Mutations in a minibinder for a putative Brucella nuclease

The binder covers a mostly helical surface of the putative pre-16S rRNA nuclease from Brucella melitensis biotype 2. Phenylalanine, isoleucine and alanine side chains provide nonpolar patches, a short strand and its flanking loops extend the site, and several arginines and acidic residues offer charged partners. The binder, a chain of 69 residues, lays two helices across this surface.

Target sequence: MATAEIEEIPALLKPGQTVAGLDLGTKTIGLAVSDLGLSFAHPRPVIKRVKFTIDAQVLLKALETDKVGVIVIGLPMNMDGTAGPRVQATRAFVRTMQPLTDLPFVFWDERLSTVAAERALIGMDVSRGKRADRIDSAAAAFILQGALDRLHMMRRNDYDAG

Starting binder sequence: DRIRREFRDLFGRVFRLGEMYRAVVRFFRSDDDDDDDDIEEVLRIVRRIFEHRLRRLGREYRDIRRRAQ

In silico complex, binder last:
């Protein structure tokens, strides 16, 4: 399944489906899902990374349980617009997932929200280890919320255009 | 009329941010596997992120209000 743009999400969702948000880390996958109204993000248990084939099955099972129809994944671009190793890893993860699922992926540029500034706050205060991994789960909710707010803005613009 | 819609959109964003934050807090407080000290440290960091977003929305509010004058 090819990647999609955020503007396509309303057309890609079937009735009763939700939107998931992912924050890909080196040791974890942060996961959040929307409500049916696409209003606010709800965090889900972090997926601890072991190896891709295991991680993919755990992820796909969780997405099925929440009836996810679209996956939004954070794309951690540098503030100057360049793509660092984390962006490359994120794109590679999506490419290896695409043969395993029909679910469309939408990249969400983290510069479009406050996520980069929020990660700096984390970096100023966080000792390493389990707390960093748990923060990645919360980050997925913040990533997804940014995308949901974008979708709300798009619907408002259509309504106001009348 | 346009200004009224901008305030409505802003207040919608504030409401949704608040609901998401409460869900995050509830989620971490329900995790039986975590040490209470680790959970409270995580929640303190999440609160700082939430407050950072609220301050940005507050700046947007003041900007809209200034333009309404």

All structures and binding effects described here are computed, so they remain predictions, however reasonable they seem. Every mutation is in the binder, and each mutant is made from and compared with the current lead, the best design up to that point.

1. R8E+V24T changes the first helix, where Arg8 has no steady partner and Val24 rests on target Pro43. The modelled interface improves, and this mutant becomes the current lead. Thr24 keeps the proline contact, while Glu8 takes over from binder Asp9 in a salt bridge with target Arg156. An acid probably suits that neighbourhood better than a second arginine, although neither mutation is tested alone.

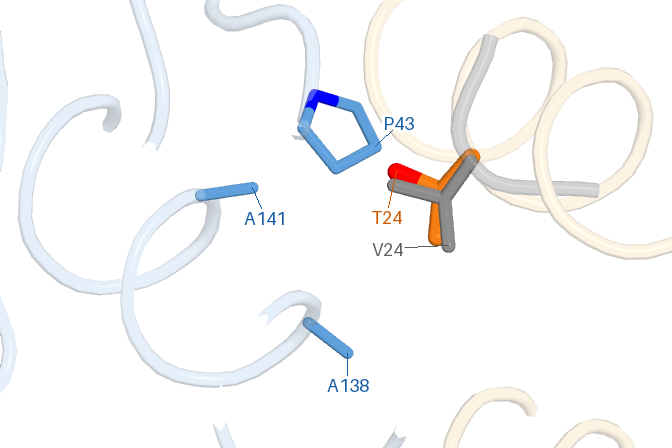
V24T is shown with the old side chain in gray, the new one in orange, and target Pro43, Ala138 and Ala141 in blue. Throughout, dashed lines are the polar contacts of just the one model drawn; the text goes by what most predictions agree on, which may be fewer bonds.

2. I45M replaces a second-helix isoleucine that lies against target Ile122 and Ile135. The change is predicted to be severely damaging. Met45 retains Ile135 but leaves Ile122 for target Asp125 and Arg131, and the distant salt bridges of binder Arg5 and Glu8 disappear. The longer, unbranched side chain may overshoot a compact nonpolar patch.

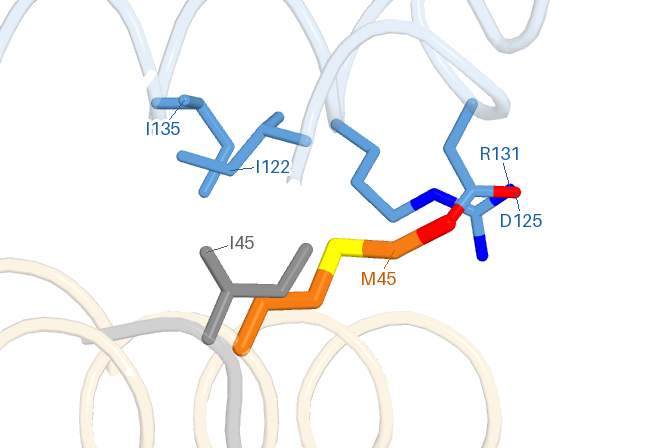
I45M is shown among target Ile122, Asp125, Arg131 and Ile135.

3. D31S+I45T alters the same isoleucine together with loop residue Asp31, which forms a salt bridge with target Arg134. The pair is predicted to be tolerated, without a gain, and the current lead stands. Thr45 still touches both target isoleucines. Ser31 has no steady partner, but binder Asp38 now pairs with Arg134, perhaps compensating. Threonine branches at the beta carbon, as isoleucine does, which may preserve the fit.

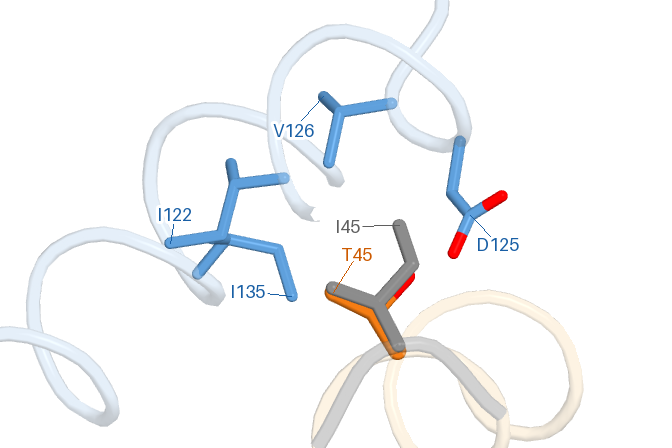
I45T appears with target Ile122, Asp125, Val126 and Ile135.

4. In R16H+F27W, the original Arg16 touches target Ser39 and His152 and forms a salt bridge with Asp149, while binder Phe27 covers target Pro43, Arg44 and Pro45. The modelled interface deteriorates sharply, and the binder can no longer be placed reliably. Histidine lacks arginine's reach and dependable charge, and tryptophan needs more room than phenylalanine, so either could be responsible.

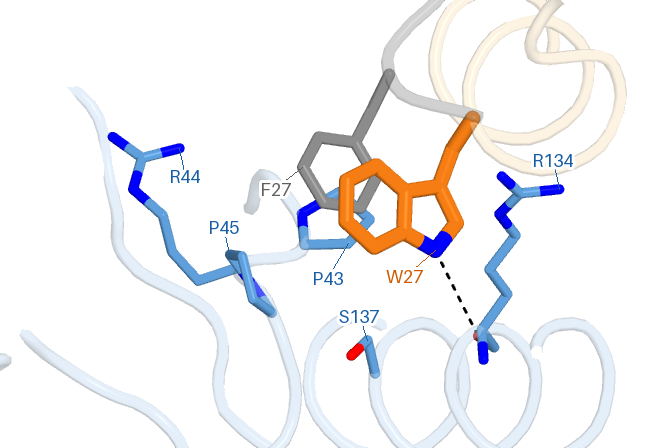
F27W is drawn with target Pro43, Arg44, Pro45, Arg134 and Ser137.

5. E19V+D31S removes two acids, Glu19 against target Phe40 and Asp31 paired with target Arg134. This combination is predicted to be advantageous and is carried forward. Val19 stays on Phe40, now joined by binder Phe15 and Arg16, while Ser31 only grazes Arg134. Nonpolar surroundings plausibly suit the aromatic ring better than a carboxylate does, but the contribution of E19V is not isolated.

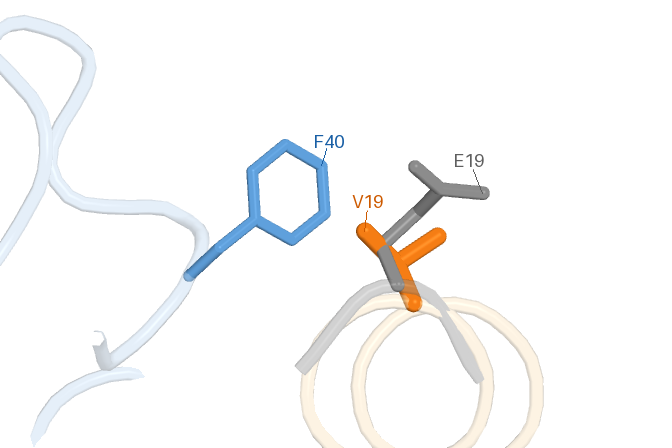
E19V is shown beside target Phe40.

6. R56S shortens a second-helix arginine that has no persistent target contact in the current lead. The modelled interface is essentially unchanged in quality, and the mutation is not kept. Ser56 likewise finds no partner, which suggests that little depends on this side chain at this stage.

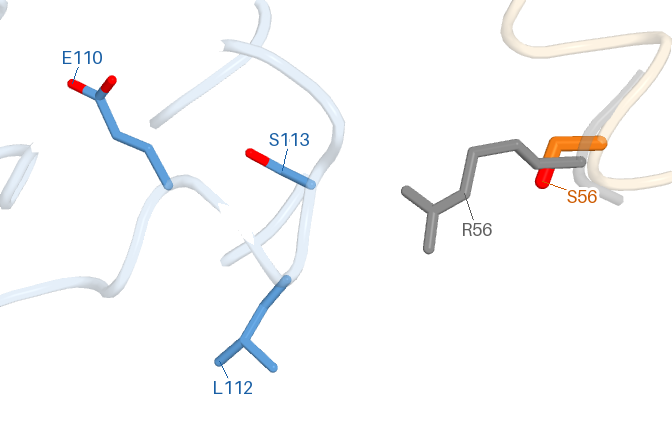
R56S appears with target Glu110, Leu112 and Ser113.

7. T24Y puts an aromatic ring in place of the threonine resting on target Pro43. It is predicted to be highly damaging, and no dependable arrangement of the complex emerges. Because both valine and threonine fit here, the likely difficulty is that tyrosine is too large for the space between the proteins.

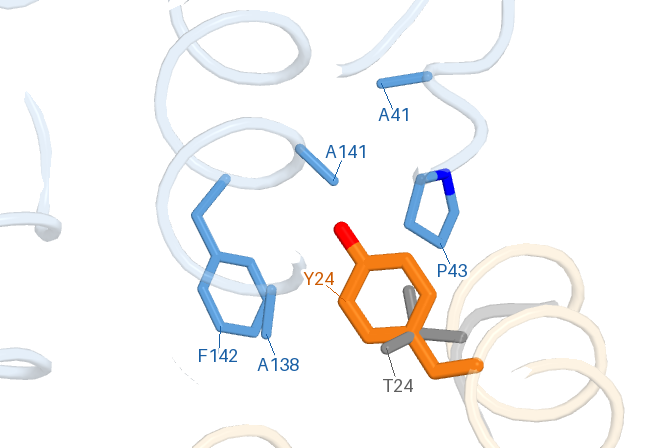
T24Y is drawn among target Ala41, Pro43, Ala138, Ala141 and Phe142.

8. I49M exchanges a second-helix isoleucine that contacts target Glu118 and Phe142. The modelled interface improves slightly, giving a new current lead. Met49 keeps only the Phe142 contact in this model, and binder Val46 loses its own contact with that ring. These changes do not explain the small gain.

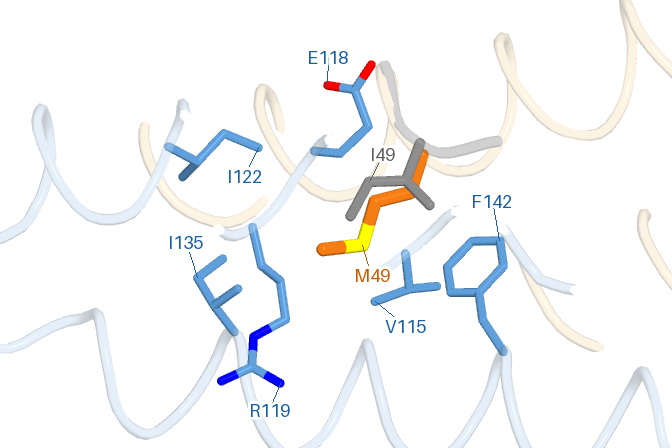
I49M is shown with target residues including Glu118, Ile122, Ile135 and Phe142.

9. D38E+I39T lies near the start of the second helix, where Asp38 forms a salt bridge with target Arg131 and binder Ile39 has no regular partner. The pair is predicted to be slightly advantageous, and both mutations are retained. Glu38 still touches Arg131, but the salt bridge passes to binder Glu41, and Thr39 forms a hydrogen bond with target Arg134. The benefit may come from this rearranged polar network as a whole.

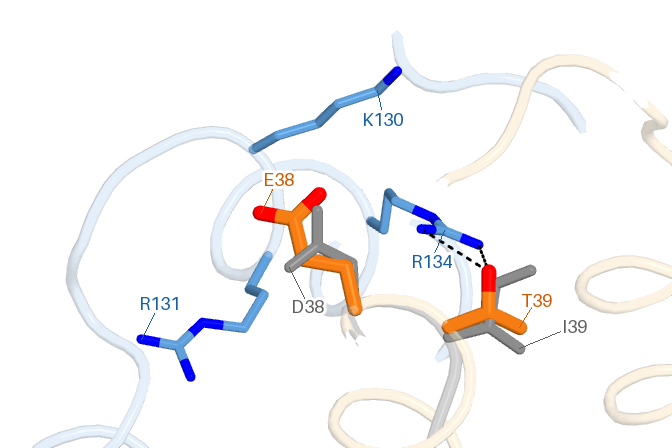
D38E+I39T appears with target Lys130, Arg131 and Arg134.

10. F28D substitutes an acid for the first-helix ring that lies against target Arg134 and Ala138. The modelled interface holds about level, so the current lead keeps Phe28. Asp28 engages Arg134 through a salt bridge and a backbone hydrogen bond, and binder Asp33 also pairs with that arginine. Polar attraction apparently offsets the lost aromatic packing.

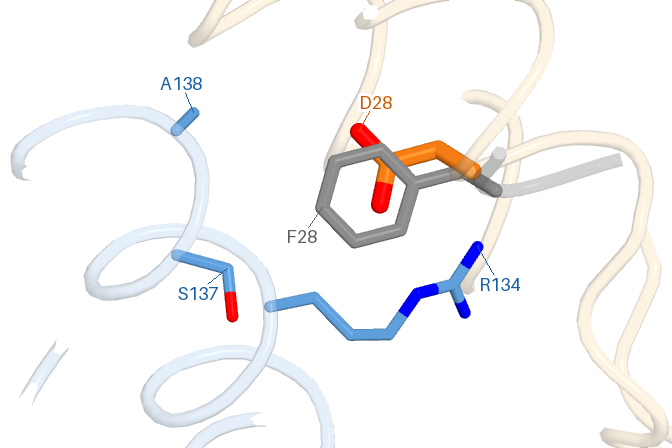
F28D is drawn beside target Arg134, Ser137 and Ala138.

11. R53F replaces a second-helix arginine that touches target Ser113 and Phe142 and hydrogen-bonds to the Ser113 backbone. Here the modelled interface deteriorates. Phe53 touches the same residues but cannot make that bond, and binder His52 loses a hydrogen bond to target Glu118. Packing alone seems a poor substitute for these polar interactions.

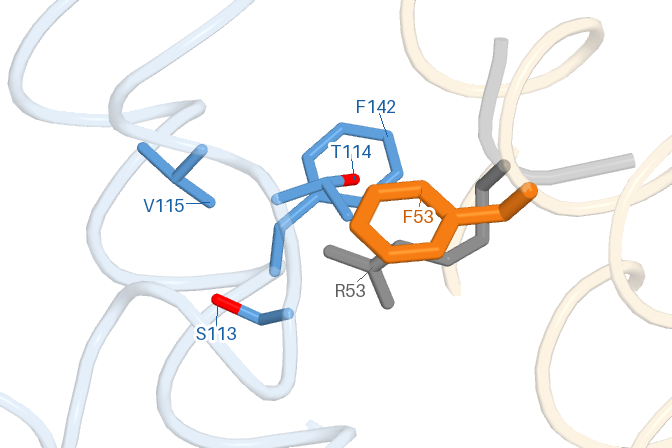
R53F is shown with target Ser113, Thr114, Val115 and Phe142.

12. R16L changes only the arginine that contacts target Ser39, Phe40 and His152 and pairs with Asp149. The mutation is predicted to be severely damaging, leaving the binder's position unresolved. Leucine is shorter and uncharged, so the reach and charge of arginine probably matter. Loss of Arg16 could also account for the result of R16H+F27W, which leaves the effect of tryptophan unknown.

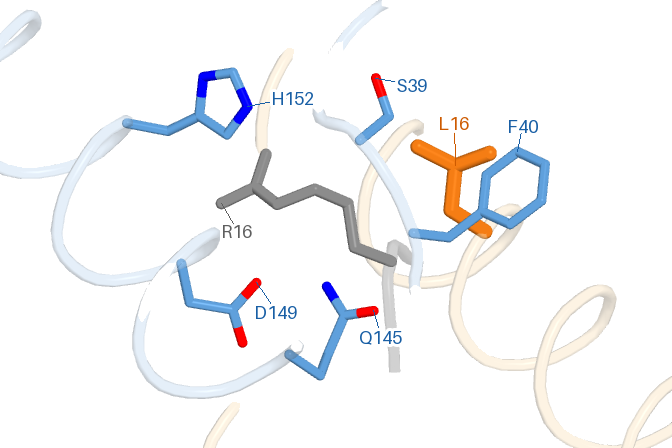
R16L appears among target Ser39, Phe40, Gln145, Asp149 and His152.

13. F28Y adds a hydroxyl to the ring resting on target Arg134 and Ala138. The modelled interface improves a little, and this mutant becomes the current lead. Tyr28 preserves both contacts and adds hydrogen bonding to the backbone of those residues, while binder Glu38 gains a salt bridge with Arg134. Tyrosine may succeed by combining packing with polar bonding, where aspartate trades one for the other.

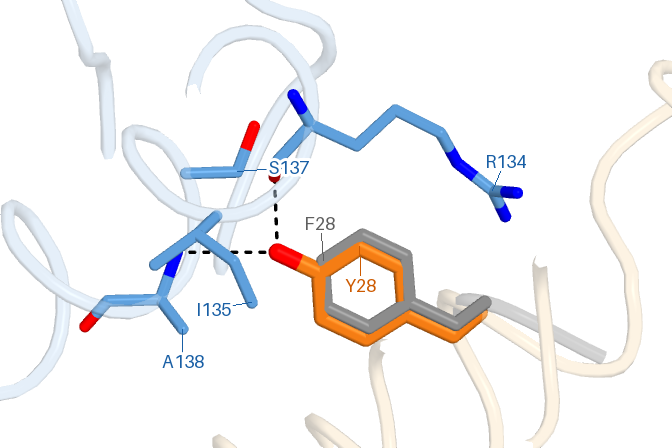
F28Y is drawn with target Arg134, Ile135, Ser137 and Ala138.

14. A23F+I45T enlarges Ala23, which scarcely reaches target His42, and shrinks Ile45, which sits on target Ile122 and Ile135. Together they are predicted to be tolerated, but bring no clear benefit and are not kept. Phe23 contacts target Phe40 and His42, and Thr45 holds both isoleucines while adding target Val126. The mutations may each be neutral, or their effects may cancel.

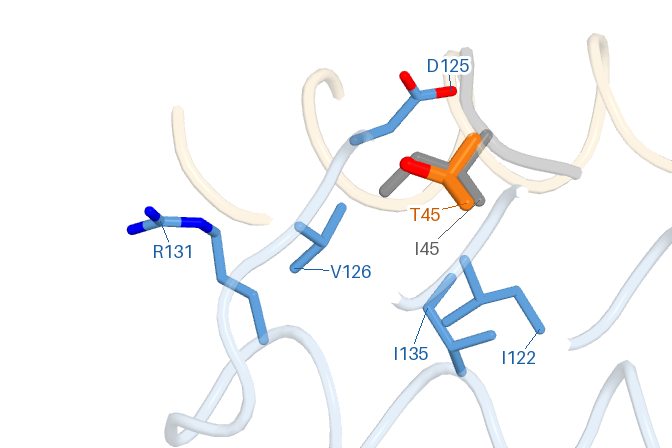
I45T is shown among target Ile122, Asp125, Val126, Arg131 and Ile135.

15. E41D+V42I alters second-helix neighbours: Glu41 forms a salt bridge with target Arg131, and Val42 touches target Arg131, Arg134 and Ile135. The modelled interface neither improves nor deteriorates appreciably, and the current lead remains. Asp41 pairs with target Lys130 instead, while Ile42 meets target Ala132 and Arg134. The cluster of basic side chains seems to offer alternative partners of similar value.

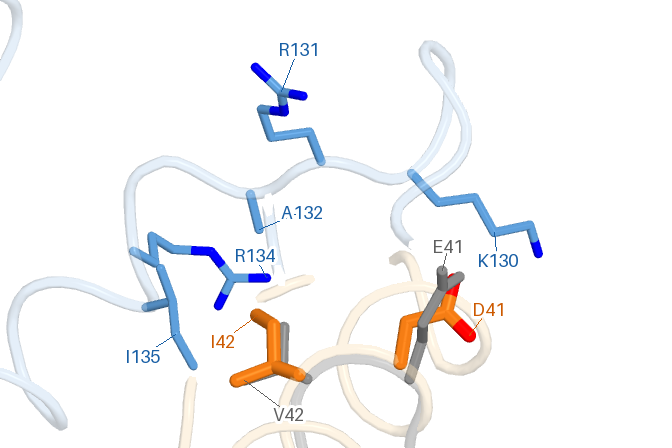
E41D+V42I appears with target Lys130, Arg131, Ala132, Arg134 and Ile135.

The best design overall is mutant 13, which carries R8E+E19V+V24T+F28Y+D31S+D38E+I39T+I49M. Its interface is modelled with confidence and is predicted to be far better than that of the starting binder.

Final binder sequence: DRIRREFEDLFGRVFRLGVMYRATVRFYRSSDDDDDDETEEVLRIVRRMFEHRLRRLGREYRDIRRRAQ

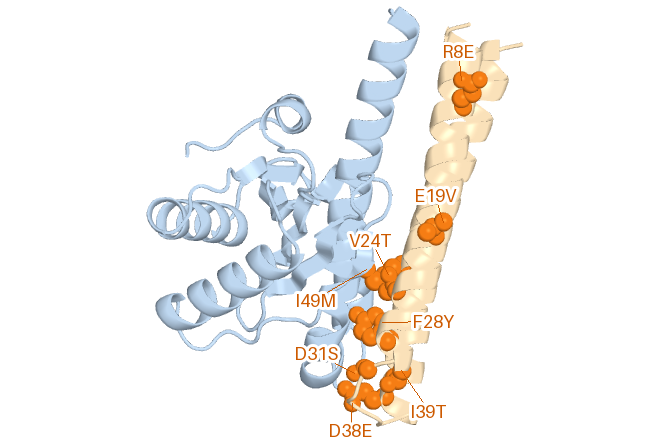
The whole final complex shows the target in pale blue, the binder in pale orange, and the side chains that differ from the start as orange spheres.

On the binder's first helix, the predictions favor arginine at position 16, paired with target Asp149, and a small side chain at 24 against target Pro43. Tyrosine is slightly preferred at 28, where it can both pack and bond to the target backbone. An acid at 8 near target Arg156 and valine at 19 on target Phe40 each belong to an advantageous pair of mutations. Binder Met20 and Phe27 provide broad packing, although neither is varied alone.

On the second helix, the predictions favor a beta-branched residue at 45 against target Ile122 and Ile135, arginine at 53 bonded to the target backbone and, modestly, methionine at 49 on target Phe142. Acidic or hydroxyl-bearing residues at 38, 39 and 41 complement target Arg131 and Arg134, with some freedom in how they pair. The changes to avoid, by these predictions, are loss of Arg16, a bulky ring at 24, methionine at 45 and phenylalanine at 53.